The target is a phage protein from Vibrionaceae, or possibly one domain of it.

Target sequence: MAIQAVEVKRDEMGNFVHPDYPWALESGDYADVAMWFVDHGLFYQVDLFDRSASEELKREFYQSESKNLTIWNPKPPCAGAFLLAIQNYEDEPYAVWAVHAEQIRAV

The starting design is a 77-residue minibinder: QSFLENPRFKNPKFQKLYEEMKKIVKKYLKDEKILKKKLKEAGREFFKKIETEEELEPGNPFYQILLIKILDYVKSQ

Backbone model:
Amino acid sequence: MAIQAVEVKRDEMGNFVHPDYPWALESGDYADVAMWFVDHGLFYQVDLFDRSASEELKREFYQSESKNLTIWNPKPPCAGAFLLAIQNYEDEPYAVWAVHAEQIRAV
Amino acid sequence: QSFLENPRFKNPKFQKLYEEMKKIVKKYLKDEKILKKKLKEAGREFFKKIETEEELEPGNPFYQILLIKILDYVKSQ
Repeated sequence: MAIQAVEVKRDEMGNFVHPDYPWALESGDYADVAMWFVDHGLFYQVDLFDRSASEELKREFYQSESKNLTIWNPKPPCAGAFLLAIQNYEDEPYAVWAVHAEQIRAV
Repeated sequence: QSFLENPRFKNPKFQKLYEEMKKIVKKYLKDEKILKKKLKEAGREFFKKIETEEELEPGNPFYQILLIKILDYVKSQ
């Protein structure tokens, strides 16, 4: 069954994980991850908070004790992109976006 | 077309990796598990050689584009 976008419902800390998120690959490396996405007909992009957020937003997040991600609203990298995750891992927040590979071929 | 015409994909380093992966496909076409293992190993070796350059991160689009092309190549065989 093809992986589809779902309604993004973030928890009280601002986290979101898609039901089909590939948890098993978090112990794998980038080659394992890339192969998984391509096998599922997906192209993915990772949005790192440290690289995309404004300096003001980064200051607010890193100076907070709660490390609450609700202040971060990452933007889709292109039309048709859907979220697989918005998470904070060891104080390094990230978002994972997926795009159906057929859309990439068509462009 | 536009996918294959990406200037960064025409980079000699990526082109060399693509040619290496096509050879791997020809050798291991009959065994999908071994094929994918060998393709991942080739990718890992490639990233080791360029890790001091700022080109590649997790989710790097050029590696994914290359893999898409390789899987298309597998289908054409």

The site, met by the binder's second and third helices, is a largely helical surface with an adjoining strand. Target residues Tyr30, Ala34, Met35, Val38 and Phe43 offer nonpolar surface, flanked by acidic Asp29, Asp32 and Asp39 and basic Arg51 and Arg105. All structures and binding effects here are computed, from a model's assessment of the interface, and none is measured. Mutations always refer to the binder.

## Trial 1

Asparagine 11 goes to proline and lysine 75 to arginine; neither old residue touches the target consistently. Predicted binding is stronger, and both mutations are kept. Arg75 forms a salt bridge with target Asp39 while Pro11 makes no contact, so arginine's longer reach is the likelier explanation.

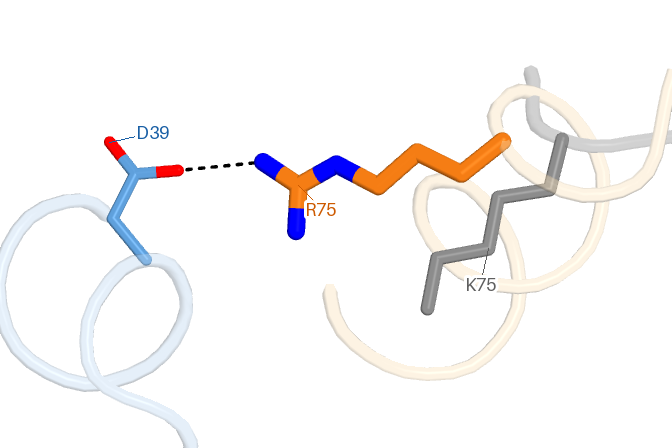
Lysine 75 to arginine near target Asp39, with the old side chain gray, the new one orange and target residues blue. Each close-up shows one of several predicted models, with close polar atoms joined by dashes; some don't hold up in repeat predictions, and the text doesn't count them.

## Trial 2

This trial takes leucine 29, which has no lasting contact, to proline, and arginine 75, the partner of target Asp39, back to lysine. The modelled interaction gets weaker, so both are dropped. Lys75 loses the bridge and sits near the like charge of target Arg105, though the proline could also disturb the binder's fold.

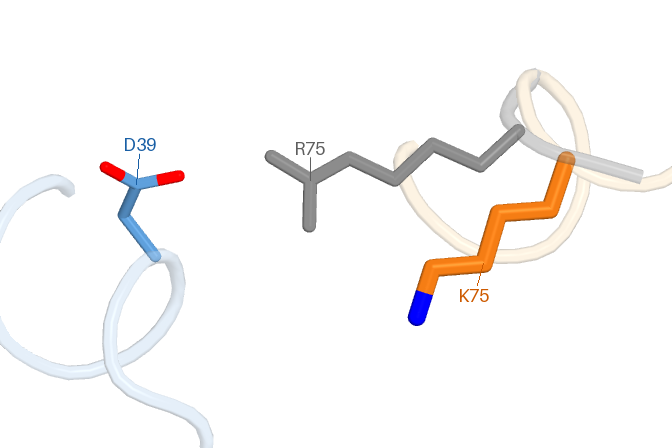
Arginine 75 to lysine, with target Asp39.

## Trial 3

The mutations are glutamate 19 to lysine, off the interface, and glutamate 54 to aspartate, where the old side chain grazes target Arg51. Predicted binding is much stronger, making this the best design so far. Neither new residue holds a steady contact here. Binder Ile68 gains target Ile104, but other contacts disappear, leaving the size of the improvement unexplained.

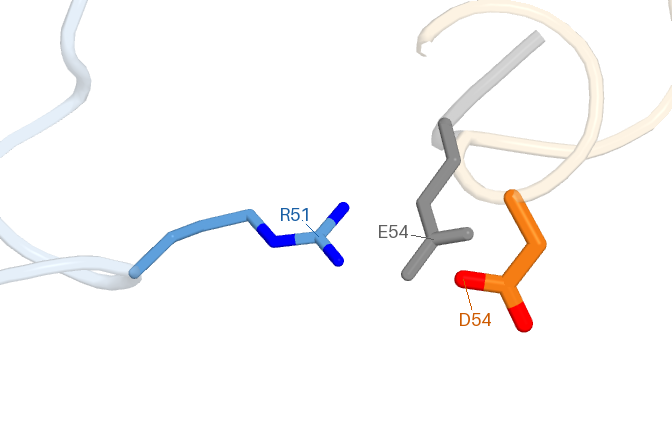
Glutamate 54 to aspartate, with target Arg51.

## Trial 4

Proline 58 changes to aspartate, proline 61 to asparagine and valine 74 to alanine. Only Pro61 has a steady contact, with target Phe43. By the model, this variant is more likely to bind, and all three carry forward. Asn61 keeps Phe43 and adds a hydrogen bond to target Gln45. That may help, as may removing prolines from a helix, but the effects cannot be separated.

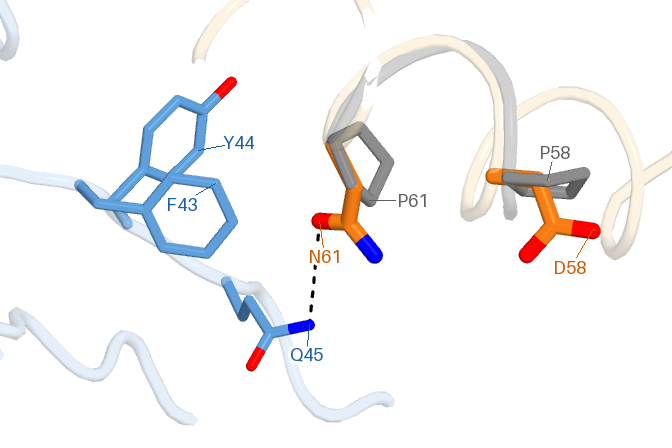
Proline 61 to asparagine and proline 58 to aspartate, with target Phe43, Tyr44 and Gln45.

## Trial 5

Lysine 36, which lies against target Met35 and pairs with Asp39, goes to valine, and glutamate 53, resting on target Arg51, to phenylalanine. Predicted binding hardly moves, and neither is adopted. Val36 retains Met35, while Phe53 touches target Leu48 and Arg51. Either the lost salt bridge matters little or the added packing offsets it.

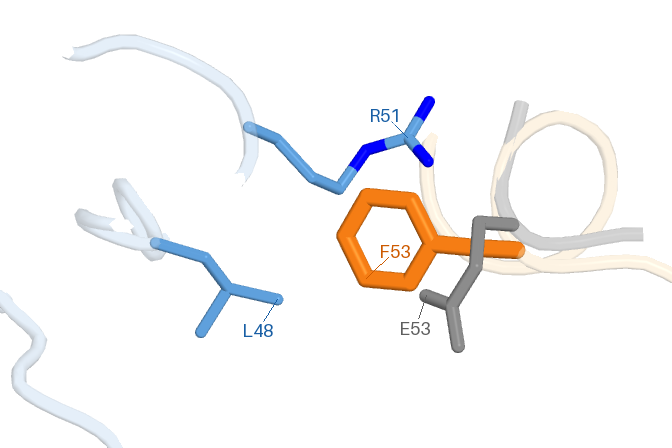
Glutamate 53 to phenylalanine, with target Leu48 and Arg51.

## Trial 6

Here glutamate 57 changes to tyrosine and glutamine 64 to leucine. Glu57 pairs with target Arg51; Gln64 nestles against target Ala34, Phe43 and Tyr44 and hydrogen-bonds to the Tyr44 backbone. The modelled interaction gets much weaker, and the pair is discarded. Tyr57 trades its salt bridge for a hydrogen bond to target Gln45. Leu64 keeps the same neighbours but cannot bond to that backbone through its side chain, plausibly leaving a buried polar group unsatisfied.

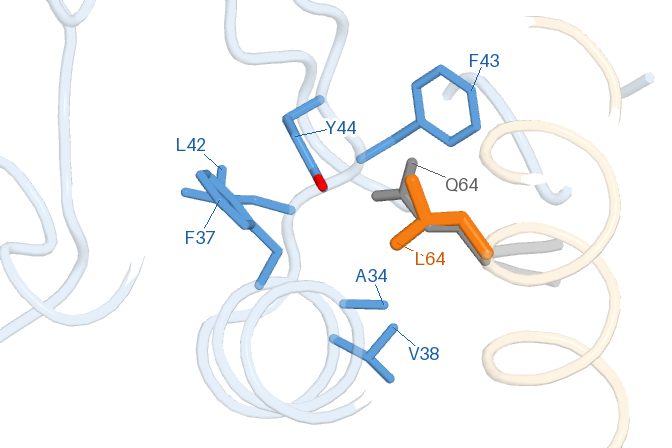
Glutamine 64 to leucine, with target Ala34, Phe43 and Tyr44.

## Trial 7

Phenylalanine 47 goes to valine, glutamate 57 to aspartate and isoleucine 68 to leucine. On the target, the old residues meet Tyr30, Arg51 and the Val38, Ala101, Ile104 and Arg105 cluster, respectively. Predicted binding is weaker, so none stays. Those contacts all survive, and Leu68 adds target Phe43. The contacts give no clear cause, though valine may cover Tyr30 less well than an aromatic ring.

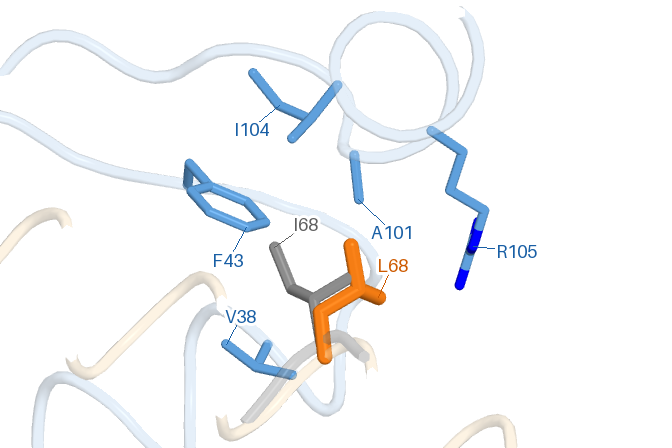
Isoleucine 68 to leucine, with target Val38, Phe43, Ala101, Ile104 and Arg105.

## Trial 8

The mutations are lysine 36 to isoleucine, beside target Met35 and Asp39, and glutamine 64 to valine, at the bond to the target's Tyr44 backbone. The model makes this variant far less likely to bind, and it is set aside. Both new residues keep the packing but lose the polar interaction. Since trial 5 tolerated losing the Lys36 bridge, position 64 is the stronger suspect.

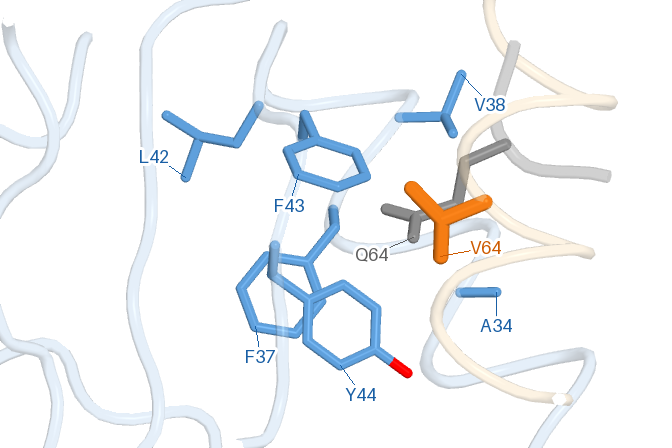
Glutamine 64 to valine, with target Ala34, Phe43 and Tyr44.

## Trial 9

Arginine 44, which bridges target Asp29 and Asp32, changes to lysine, and asparagine 61, next to target Phe43 and Gln45, to alanine. Predicted binding is about the same, so the best design so far stands. Lys44 still pairs with Asp32, and Ala61 touches Phe43 without the Gln45 bond. Binder Arg75 also loses its bridge. A positive charge at 44 seems sufficient, and the Gln45 bond looks dispensable.

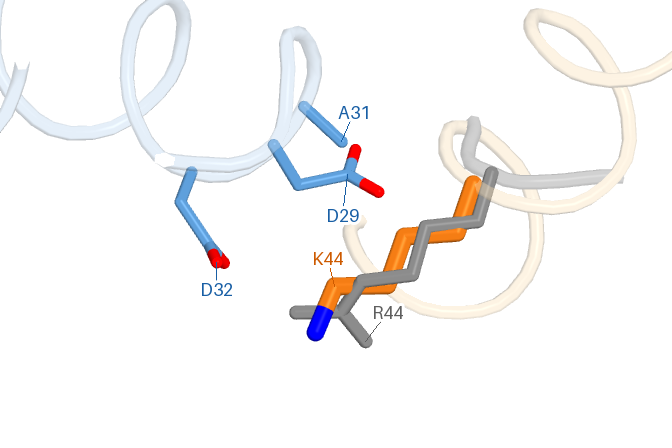
Arginine 44 to lysine, with target Asp29, Ala31 and Asp32.

## Trial 10

This trial combines glutamine 64 to methionine, at the target's Tyr44 backbone, with isoleucine 68 to threonine, in the cluster around target Val38. The modelled interaction weakens sharply, and neither is retained. Met64 adds Val38 but lacks the backbone bond. The smaller, polar Thr68 touches target Phe43 and Arg105 but gives up Val38, Ala101 and Ile104. Both losses could contribute.

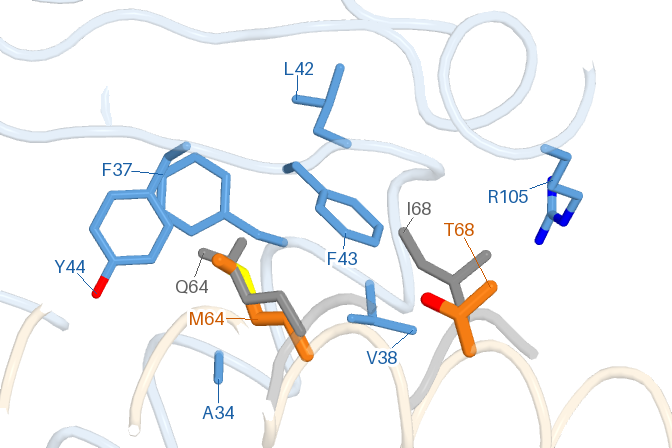
Glutamine 64 to methionine and isoleucine 68 to threonine, with target Val38, Phe43, Tyr44 and Arg105.

## Trial 11

Arginine 44, partner to target Asp29 and Asp32, goes to phenylalanine, and leucine 67, lying across target Ala34, Met35 and Val38, to alanine. Predicted binding is far weaker, and both are dropped. The model cannot place this binder with confidence, so new contacts are unknown. Losing a complementary charge and a central hydrophobic side chain together is probably too much.

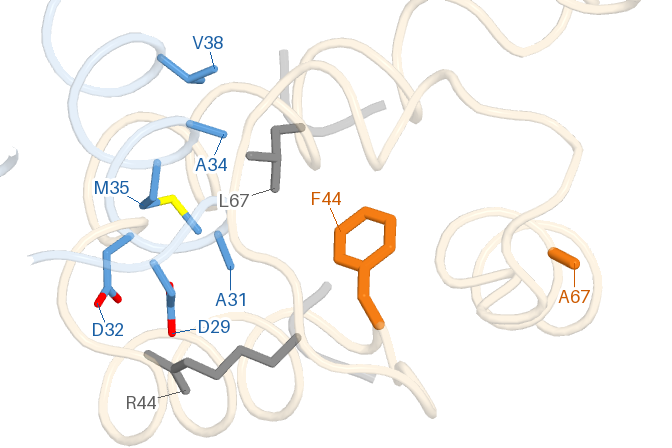
Leucine 67 to alanine and arginine 44 to phenylalanine, overlaid on the earlier pose, with target Asp29, Asp32, Ala34, Met35 and Val38.

## Trial 12

Arginine 44 to lysine, facing target Asp29 and Asp32, now comes with asparagine 61 to glutamine, facing target Phe43 and Gln45. The modelled interaction is essentially unchanged, and neither carries forward. Lys44 bridges Asp32, and Gln61 preserves the Gln45 bond. Alanine fared similarly in trial 9, suggesting again that this bond adds little.

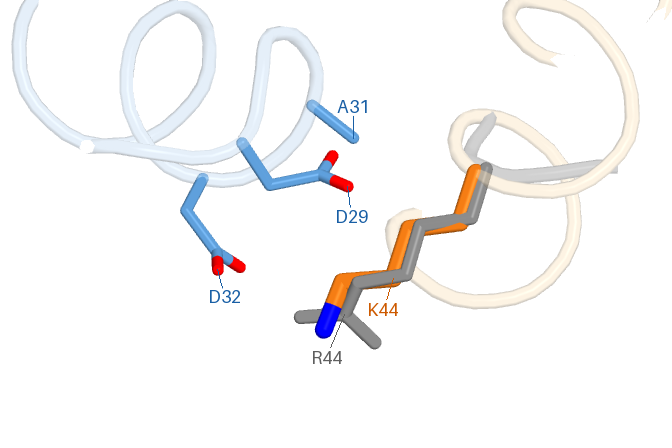
Arginine 44 to lysine, with target Asp29, Ala31 and Asp32.

## Trial 13

Lysine 36, by target Met35 and Asp39, changes to valine, and glutamine 64, bonded to the target's Tyr44 backbone, to isoleucine. By the model, binding is much less likely, and the variant is discarded. Val36 keeps only Met35, as it did without an overall penalty in trial 5, which points to Ile64. That residue gains target Phe37 and Val38, but extra packing apparently cannot replace the hydrogen bond.

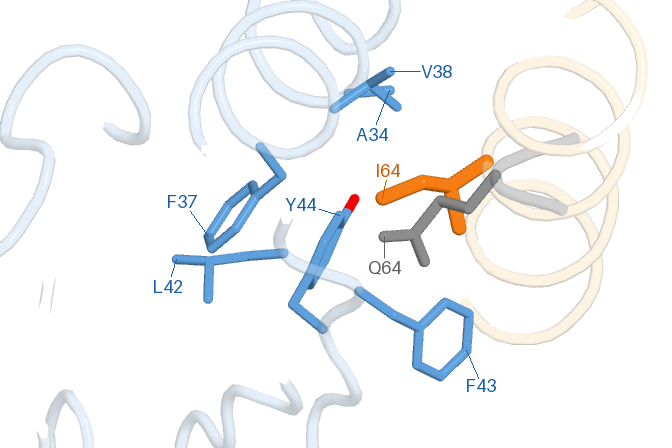
Glutamine 64 to isoleucine, with target Ala34, Phe37, Val38, Phe43 and Tyr44.

## Trial 14

The mutations are phenylalanine 47 to leucine and leucine 56 to glutamate, both against target Tyr30, plus arginine 75 to asparagine, opposite target Asp39. Predicted binding is weaker, so none is kept. Leu47 still touches Tyr30, Glu56 hydrogen-bonds to it, and Asn75 has no steady partner. Thinner hydrophobic cover on Tyr30, the missing charge, or both may be responsible.

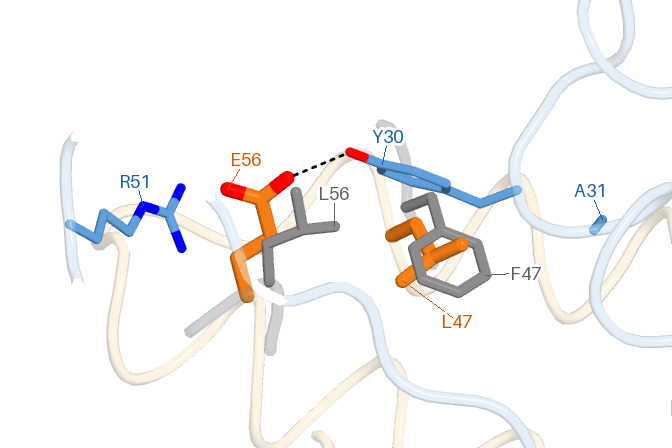
Phenylalanine 47 to leucine and leucine 56 to glutamate, with target Tyr30, Ala31 and Arg51.

## Trial 15

Asparagine 61 goes to threonine and glutamine 64 to leucine; the old residues hydrogen-bond to target Gln45 and the Tyr44 backbone, respectively. The modelled interaction gets far weaker, and both are left behind. The packing persists, but both bonds vanish. Position 61 has tolerated that loss before, so Leu64 is the likelier cause.

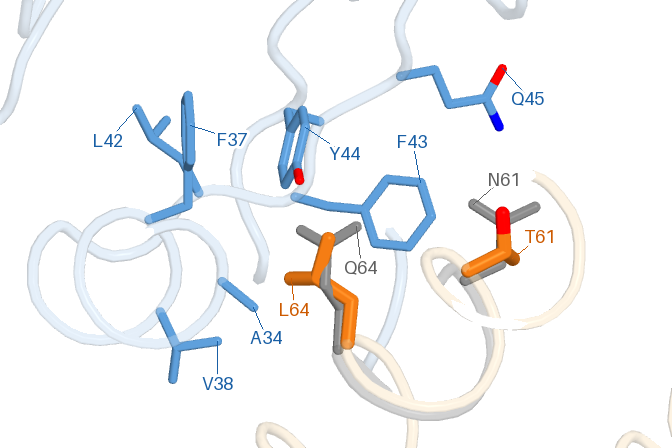
Glutamine 64 to leucine and asparagine 61 to threonine, with target Phe43, Tyr44 and Gln45.

## Trial 16

Glutamate 53, against target Arg51, changes to aspartate, and leucine 67, on target Ala34, Met35 and Val38, to glutamate. Predicted binding is much weaker, and the variant is not adopted. The binder shifts, with Asp53 hydrogen-bonding to target Tyr30 and Glu67 finding no lasting contact. The cost of burying a charge on a nonpolar patch could explain the move.

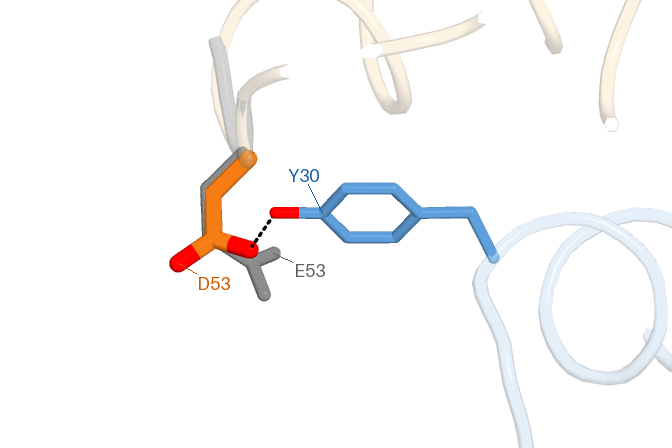
Glutamate 53 to aspartate near target Tyr30, with the old binder overlaid on the new pose.

## Trial 17

Leucine 39 goes to arginine, phenylalanine 47 to glutamine and glutamate 53 to aspartate. Leu39 just brushes target Met35, while Phe47 meets target Tyr30 and Glu53 target Arg51. The model makes binding far less likely, and all three are dropped. No reliable pose emerges. Replacing hydrophobic residues with polar ones may undermine the interface or the binder's own core.

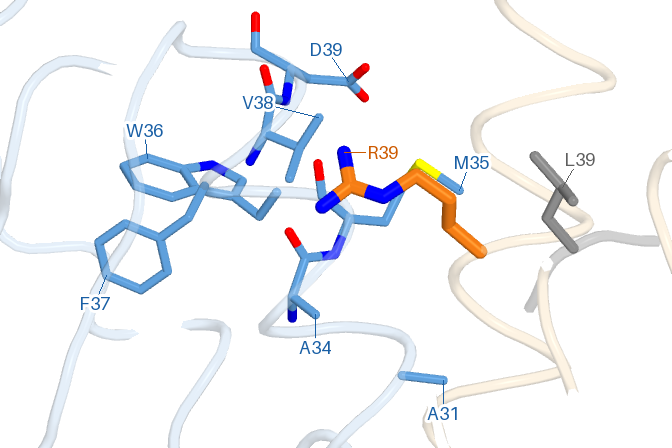
Leucine 39 to arginine, overlaid on the earlier pose, with target Ala34, Met35, Val38 and Asp39.

## What the predictions favor

The best design overall comes from trial 4 and carries the mutations of trials 1, 3 and 4. Its predicted binding is much stronger than the starting design's, with a confidently modelled interface.

Final sequence: QSFLENPRFKPPKFQKLYKEMKKIVKKYLKDEKILKKKLKEAGREFFKKIETEDELEDGNNFYQILLIKILDYARSQ

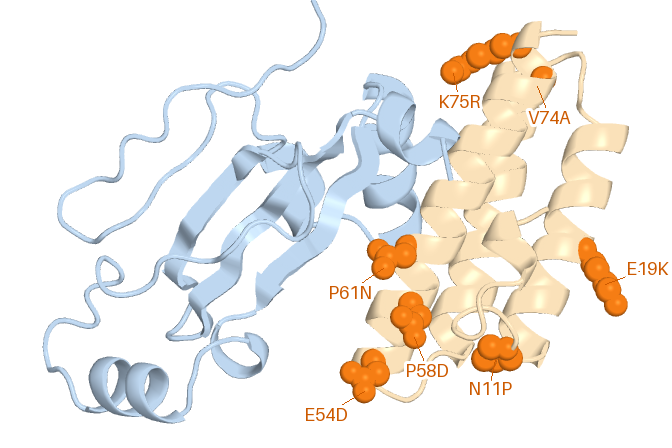
The final complex, with the target pale blue, the binder pale orange and side chains that differ from the start as orange spheres.

The predictions most clearly favor glutamine at binder position 64, where it fits among nonpolar side chains while bonding to the target's Tyr44 backbone. Every variant with a hydrophobic replacement fares much worse, although each carries another mutation too.

Around it, they favor substantial hydrophobic side chains: Leu67 on target Ala34, Met35 and Val38, Ile68 between target Val38 and Ile104, and Phe47 and Leu56 on target Tyr30. Avoid shrinking these or making them polar or charged.

At the rim, the favored design matches charges. Binder Lys40, Arg44 and Arg75 meet target Asp32, Asp29 and Asp39, while binder Asp54 and Glu57 meet target Arg51, and Asp72 meets target Arg105. Lysine appears acceptable at 44, and positions 36 and 61 leave some room for variation.